# Editing a minibinder against receptor-type tyrosine-protein phosphatase S

The target is a fibronectin type-III domain of human receptor-type tyrosine-protein phosphatase S.

Target sequence: APGTPMVTENTATSITITWDSGNPDPVSYYVIEYKSKSQDGPYQIKEDITTTRYSIGGLSPNSEYEIWVSAVNSIGQGPPSESVVTRTGEQ

Starting binder: SSLRERIARIDESYDAYLRYYKKVAKRLMAAMKAGDVEKAAAAQAWLARLRKRLDEIKEKREEVAKKLSQ

The two are predicted to dock like this:
């Protein structure tokens, strides 16, 4: 599993995270899942992420989100990371 | 946001998860054809997670749809 994502920047509508691969094998791509905790929103999924940094956009202001990352390598897709919980900015 | 906006976001969520489910299912089929037991097991574990997510999203959609029809 990748290391727990670290929040580097929040705006009112976006959250930017970074993470470590957590794995000595080369990673082909990452998958990010997230959901709004404050609005009990549906799960969202972003795939084919080839970086260890990603900015999740289109989010609701002043809302709490829970975020996970998993890695896909030559062996397959590993389990998701520990989650990070963070809140978007206001307005 | 309105209940209509909520349903639209739930439908987008379901579609994205279904698309990814199909991608992982293809990975499972290829792994089984190749006799790659380790890759097949990893894909099966992910299909189970994705199915659980799809079920949860569908349940939430039904819940919101009921409120809209009232």
């Amino acid at each position: 599993a990748p290391g727990t994502p670290m929040v580097t920047e929040n705006t009112a509508t976006s959250i930017t995270i970074t993470w470590d691969s957590g794995n000595p094998d080369p990673v082909s791509y990452y998958v990010i899942e997230y959901k709004s905790k404050s609005q009990d929103g549906p799960y969202q999924i972003k795939e084919d992420i080839t970086t260890t940094r990603y900015s999740i956009g289109g989010l609701s202001p002043n809302s709490e989100y829970e975020i996970w990352v998993s890695a896909v390598n030559s062996i397959g897709q590993g389990p998701p990371s520990e989650s990070v919980v963070t809140r978007t900015g206001e307005q | 946001s309105s209940l209509r906006e909520r349903i639209a976001r739930i439908d987008e969520s379901y579609d994205a998860y279904l698309r990814y489910y199909k991608k992982v299912a293809k990975r499972l089929m290829a792994a089984m054809k190749a006799g790659d037991v380790e890759k097949a097991a990893a894909a099966q574990a992910w299909l189970a997670r994705l199915r659980k997510r799809l079920d949860e999203i569908k349940e939430k959609r039904e819940e919101v749809a009921k409120k809209l029809s009232q």

All structures and binding outcomes here are model predictions, so experiments might show something different.

## 1. R9E and K39R

Q: In the binder's first helix, R9 grazes target P42, Q44 and G58. In its second, K39 hydrogen-bonds to the target's S74 backbone and rests against I75. What is the net effect of R9E with K39R?

A: A predicted gain in binding, making this variant the running best. E9 still grazes target P42 and Q44, and R39 repeats the lysine's contacts, so the contacts leave the gain unexplained.

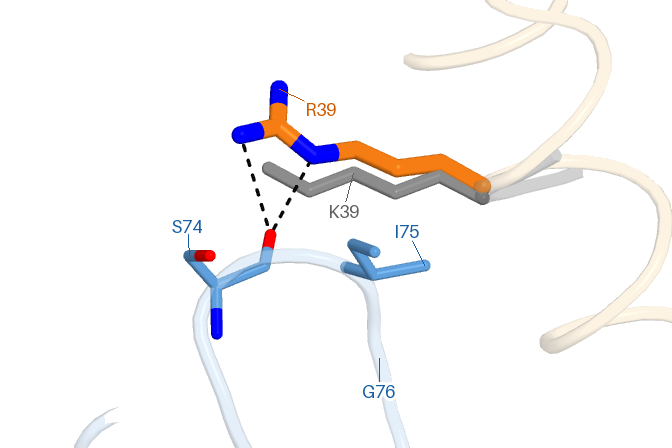
K39R, with the old side chain gray, the new one orange, and target S74, I75 and G76 blue. Dashes in these pictures mark polar contacts in a single prediction; the text goes by what most predictions agree on, which may be fewer bonds.

## 2. Y20L and R39K

Q: First-helix Y20 lies against target V31, I45, E47 and Q77, hydrogen-bonding to the last, while R39 holds target S74 and I75. What is expected of Y20L with R39K?

A: Binding is likely comparable, and the running best stays. L20 only brushes the target, and K39 lacks the backbone bond. New contacts, including binder E38 with target I75 and binder W46 with target V72, may compensate.

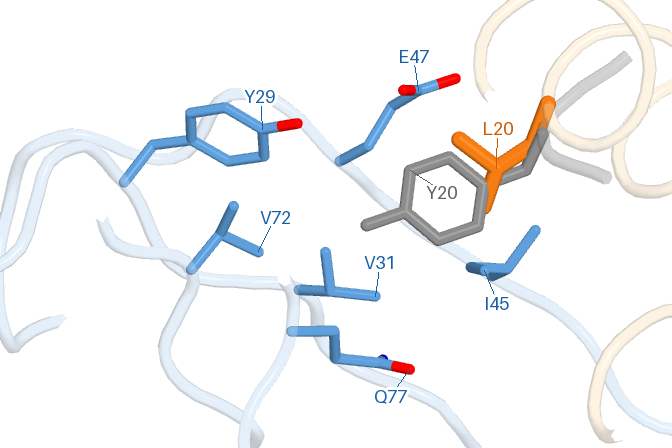
Y20L beside target V31, I45, E47 and Q77.

## 3. Y17S and Y20L

Q: Binder Y17 hydrogen-bonds to target E33 and covers Y43, Q44 and I45, beside the patch under binder Y20. True or false: Y17S with Y20L would outperform the running best?

A: False, it is predicted to fall far short, with no reliable bound arrangement. Since Y20L was tolerated in variant 2, losing the Y17 ring, or both rings together, is the likely cause.

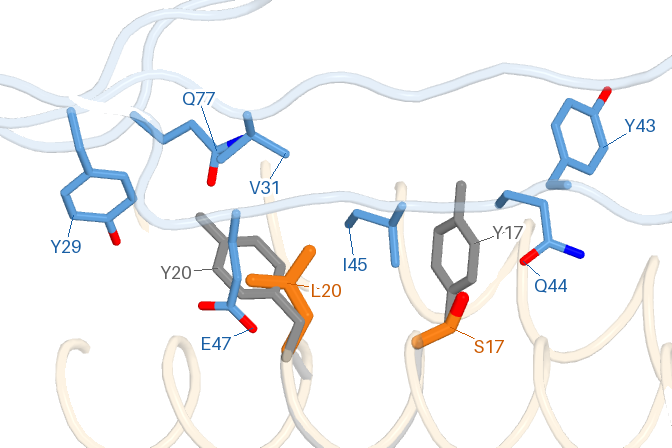
Y17S and Y20L laid onto the earlier pose, near target V31, Y43, I45 and Q77.

## 4. R6N and R27W

Q: On the first helix, R6 hydrogen-bonds to the target backbone at Q39 and D40, and R27 to target Y29. What's the outcome of R6N with R27W?

A: A large reduction in predicted binding, and the binder's placement becomes uncertain. Asparagine may be too short or tryptophan too bulky to replace arginine, but their effects cannot be separated.

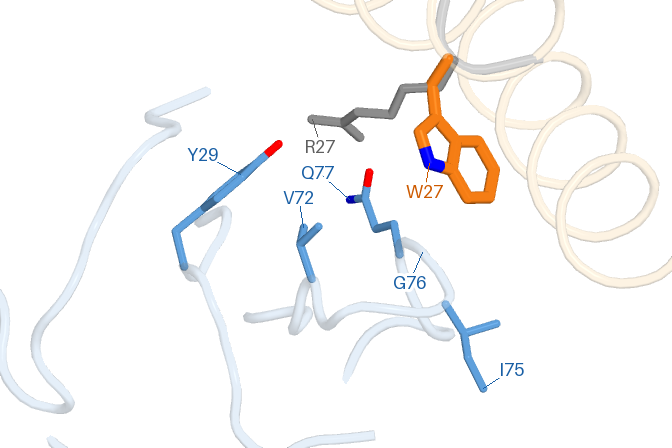
R27W laid onto the earlier pose, near target Y29, V72 and I75.

## 5. A16T and K60Y

Q: First-helix A16 grazes target I45, and second-helix K60 forms a salt bridge with target D40. What is the net effect of A16T with K60Y?

A: A net loss in modelled binding. T16 settles against target I45, while Y60 lies along target D40, G41 and P42 and bonds to the D40 backbone. These added contacts do not explain the loss, though threonine's modest helix preference could contribute.

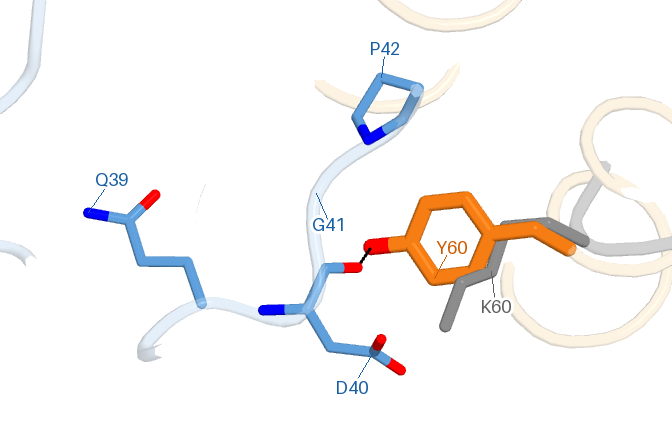
K60Y beside target D40, G41 and P42.

## 6. V24E and R39V

Q: Binder V24 lightly touches target Q77, and binder R39 meets the target loop at S74 and I75. How should V24E with R39V compare with the running best?

A: Binding is likely much impaired, and no dependable complex emerges. Valine's side chain cannot donate the bond to target S74, and glutamate may bring charge into a sheltered spot.

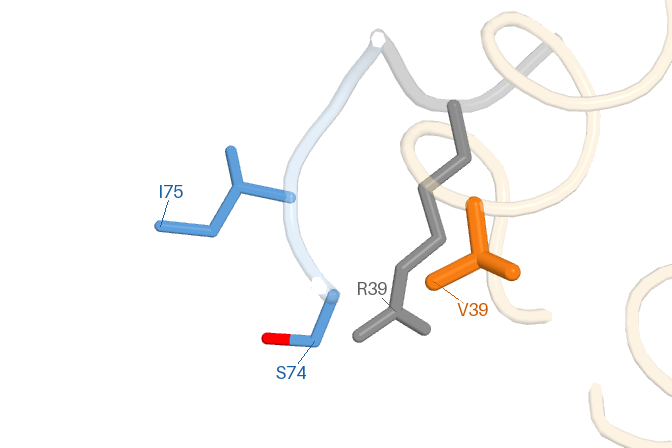
R39V beside target S74 and I75.

## 7. Y17F and R39E

Q: Binder Y17 hydrogen-bonds to target E33, and binder R39 to the target's S74 backbone. True or false: Y17F with R39E would beat the running best?

A: False, it is predicted to underperform by a wide margin. Both residues keep some packing but lose those bonds, and binder R27 loses its bond to target Y29. Packing alone seems insufficient, though either edit could be responsible.

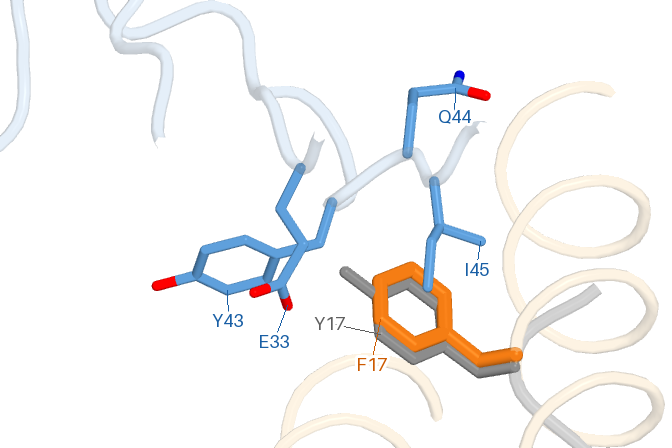
Y17F among target E33, Y43, Q44 and I45.

## 8. E9R and R53K

Q: Binder E9 skims target P42 and Q44, while second-helix R53 forms a salt bridge with target E33 and leans on Y43. What comes of E9R with R53K?

A: A steep reduction in predicted binding, with no trustworthy placement. E9R merely restores the starting residue, which casts suspicion on R53K. Lysine keeps the charge but lacks arginine's reach and flat hydrogen-bonding tip.

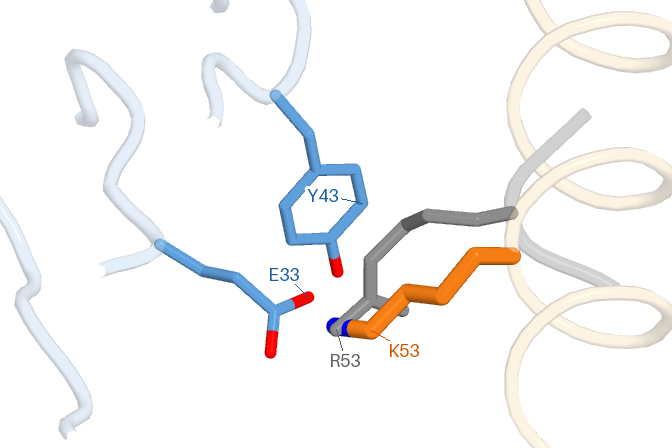
R53K beside target E33 and Y43.

## 9. K23R and R49E

Q: First-helix K23 pairs with target E47 and D48, and second-helix R49 rests on target P79 and P80. What is the net effect of K23R with R49E?

A: Essentially none is predicted, so neither edit is kept. R23 preserves the salt bridges, while E49 makes no lasting target contact. Either positive residue apparently suits this acidic patch, and the proline contacts look dispensable.

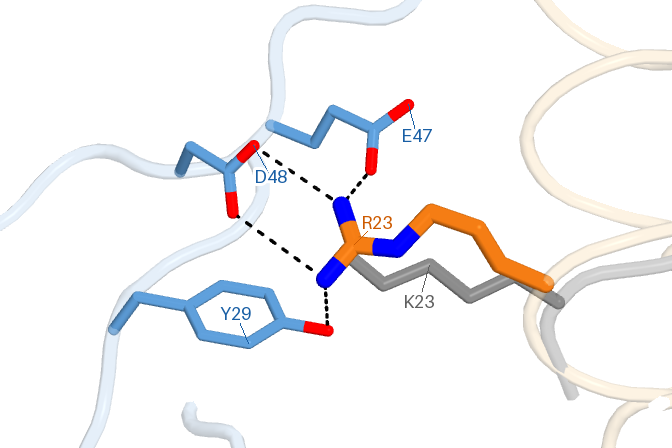
K23R beside target Y29, E47 and D48.

## 10. A42Q and W46H

Q: On the second helix, A42 grazes target I75, G76 and Q77. Binder W46 sits against target S70 and Q77 and bonds to the Q77 and G78 backbone. What is expected of A42Q with W46H?

A: Binding is likely impaired. Q42 presses on target I75, and H46 touches and hydrogen-bonds to target Q77. The tryptophan's backbone bonds go, as does binder Y20's packing against target Q77, but neither loss is clearly the cause.

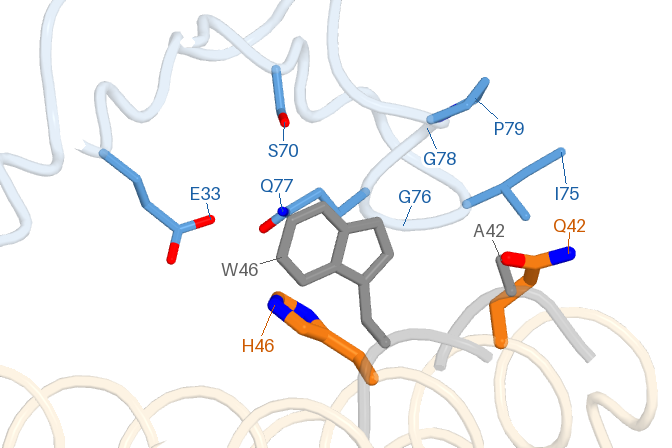
A42Q and W46H near target S70, I75, Q77 and G78.

## 11. E9N and E56F

Q: Binder E9 brushes target P42 and Q44, and second-helix E56 just reaches target Y43. True or false: E9N with E56F would outperform the running best?

A: False, it is expected to underperform. N9 loses steady contact, although F56 lies against target Y43 and binder R49 gains a salt bridge to target E33. Removing acidic residues may upset the charge balance of these arginine- and lysine-rich helices.

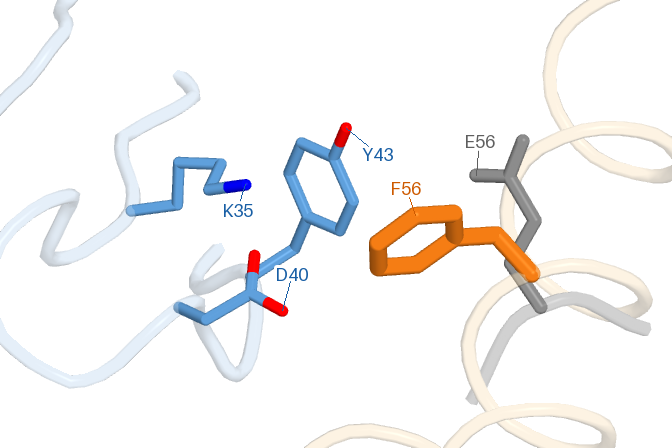
E56F beside target K35, D40 and Y43.

## 12. S13W and V24K

Q: First-helix S13 nestles against target P42 and bonds to the Y43 backbone, while binder V24 skims target Q77. What's the outcome of S13W with V24K?

A: A large reduction in computed binding, without a settled complex. Tryptophan probably cannot fit where serine approaches the backbone so closely, and a charge at binder position 24 may add to the cost.

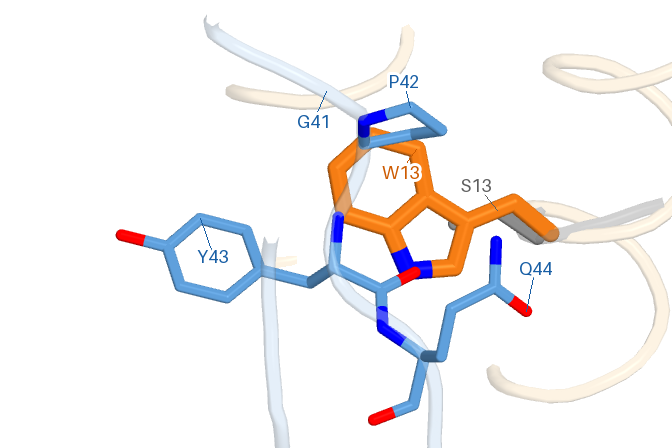
S13W laid onto the earlier pose, near target G41, P42, Y43 and Q44.

## 13. R39K and R53P

Q: Binder R39 engages target S74 and I75, and binder R53 engages target E33 and Y43. What is the net effect of R39K with R53P?

A: A net loss in predicted binding. K39 and P53 still touch target I75 and Y43 respectively, but the backbone bond and salt bridge disappear. R39K was tolerated in variant 2, so proline, which also strains helices, is the likelier cause.

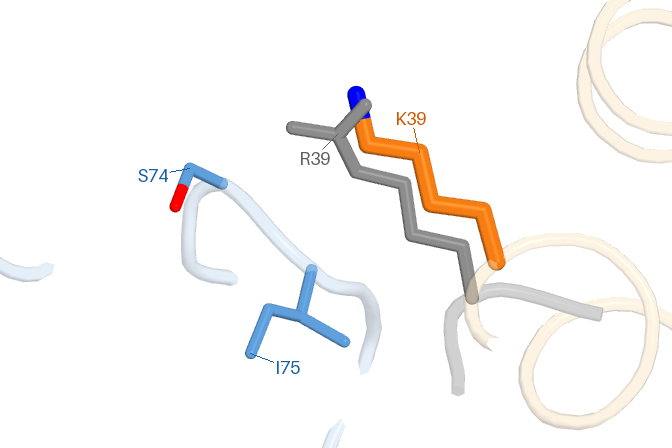
R39K beside target S74 and I75.

## 14. R49H and K60L

Q: Binder R49 lies on target P79 and P80, and binder K60 pairs with target D40. What is expected of R49H with K60L?

A: Binding is likely improved, and both edits join the running best. H49 hydrogen-bonds to target E33, L60 meets target P42, and binder E56 and I57 gain contacts with target Y43. Leucine plausibly suits proline's nonpolar ring and histidine the acidic side chain, but neither can take sole credit.

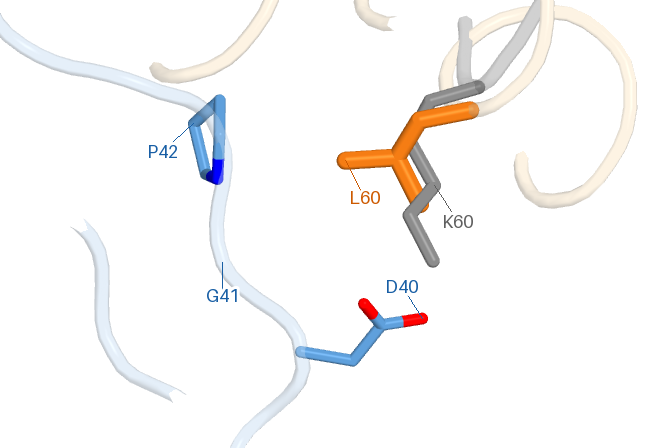
K60L beside target D40, G41 and P42.

## 15. S13V and W46N

Q: Binder S13 bonds to the target's Y43 backbone, and binder W46 now touches target S70, Q77 and P80. True or false: S13V with W46N would beat the running best?

A: False, it is predicted to do far worse and cannot be placed reliably. Valine lacks serine's hydroxyl, and asparagine is polar and a poor helix former, so either could be at fault.

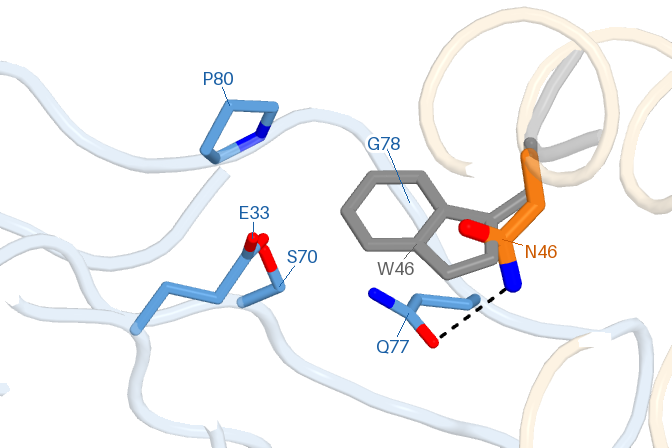
W46N near target S70, Q77, G78 and P80.

## 16. R53W and L60F

Q: Binder R53 bridges to target E33 and leans on Y43, while binder L60 rests on target P42. What comes of R53W with L60F?

A: A sharp reduction in predicted binding, leaving the docking uncertain. Tryptophan cannot form the salt bridge, and either ring may crowd the interface.

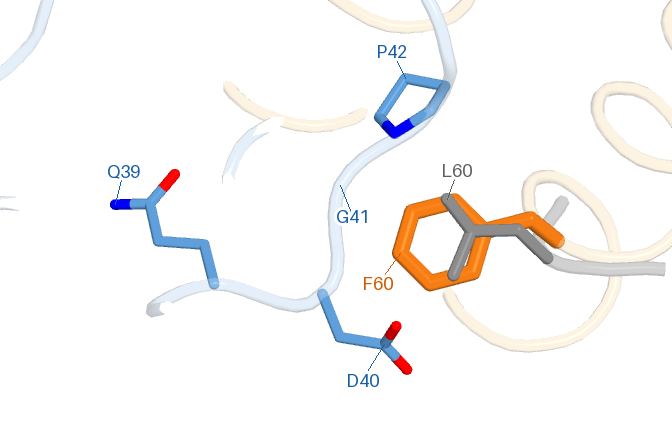
L60F near target Q39, D40, G41 and P42.

## 17. R39M and R53L

Q: Binder R39 bonds to the target's S74 backbone, and binder R53 pairs with target E33. What is the net effect of R39M with R53L?

A: A large loss in modelled binding, with no convincing bound structure. These nonpolar side chains can supply neither interaction, which probably accounts for the drop.

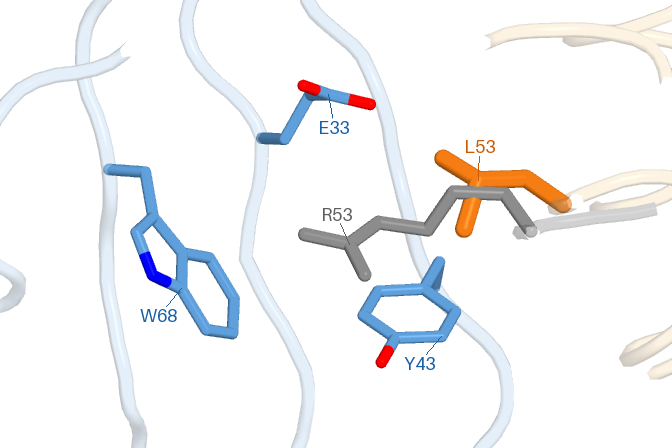
R53L beside target E33, Y43 and W68.

## 18. W46T and L54M

Q: Binder W46 covers target S70, Q77 and P80 and hydrogen-bonds to Q77, while second-helix L54 has no stable target contact. What is expected of W46T with L54M?

A: Binding is likely much improved, and this variant becomes the running best. T46 touches just target Q77, and M54 stays out of steady contact. Binder Y20 gains a hydrogen bond to target Y29 and packing against Y29 and V31, while binder E56 lets go of target Y43. The smaller residue at 46 may let the helices reseat, although M54 could also act through the binder's own packing.

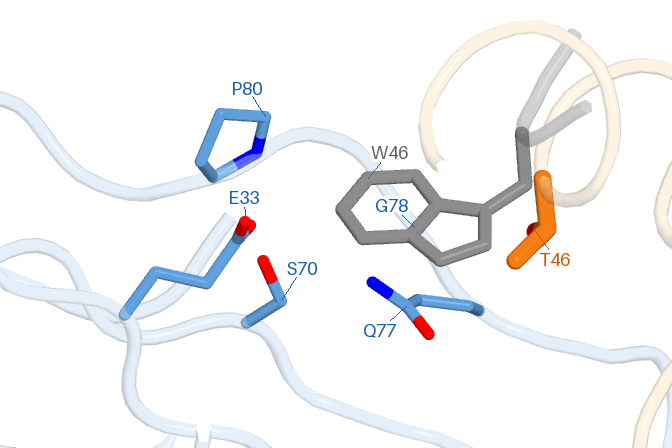
W46T near target S70, Q77, G78 and P80.

## What this target wants from a binder

Variant 18 is the overall best and is predicted to bind far better than the start. It carries R9E, K39R, W46T, R49H, L54M and K60L.

Final binder: SSLRERIAEIDESYDAYLRYYKKVAKRLMAAMKAGDVERAAAAQATLAHLRKRMDEIKELREEVAKKLSQ

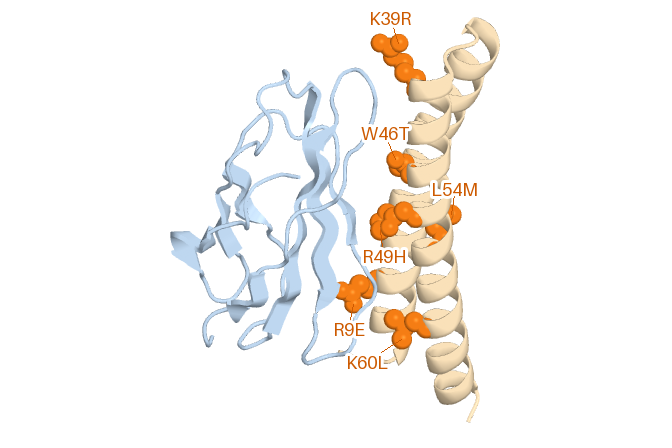
The final complex, with the target pale blue, the binder pale orange, and side chains that differ from the start as orange spheres.

The predictions favor surrounding target E33 with polar partners: binder Y17, H49 and R53. Of these, Y17 and R53 also lie against target Y43. Every variant replacing either fares worse, even with phenylalanine or lysine, though each carries a second edit.

Around target P42, they favor a small serine at binder position 13, with nonpolar I10 and L60 nearby. Target E47 and D48 accept lysine or arginine at binder position 23. Binder arginines 6, 27 and 39 supply hydrogen bonds to target D40, Y29 and S74 respectively. Binder Y20 covers target Y29, V31 and I45 in the final complex, although an earlier variant tolerates leucine there. At binder position 46, threonine paired with M54 is favored, whereas the variants with histidine or asparagine lose ground, so smallness alone is no guarantee.

With the caution that all edits come in pairs, the predictions argue against larger residues at binder position 13, charge at 24, and removing the side chains that bond to target E33. They also give no general reward for extra packing: variants with new aromatic rings at binder position 56 or 60 all fall behind.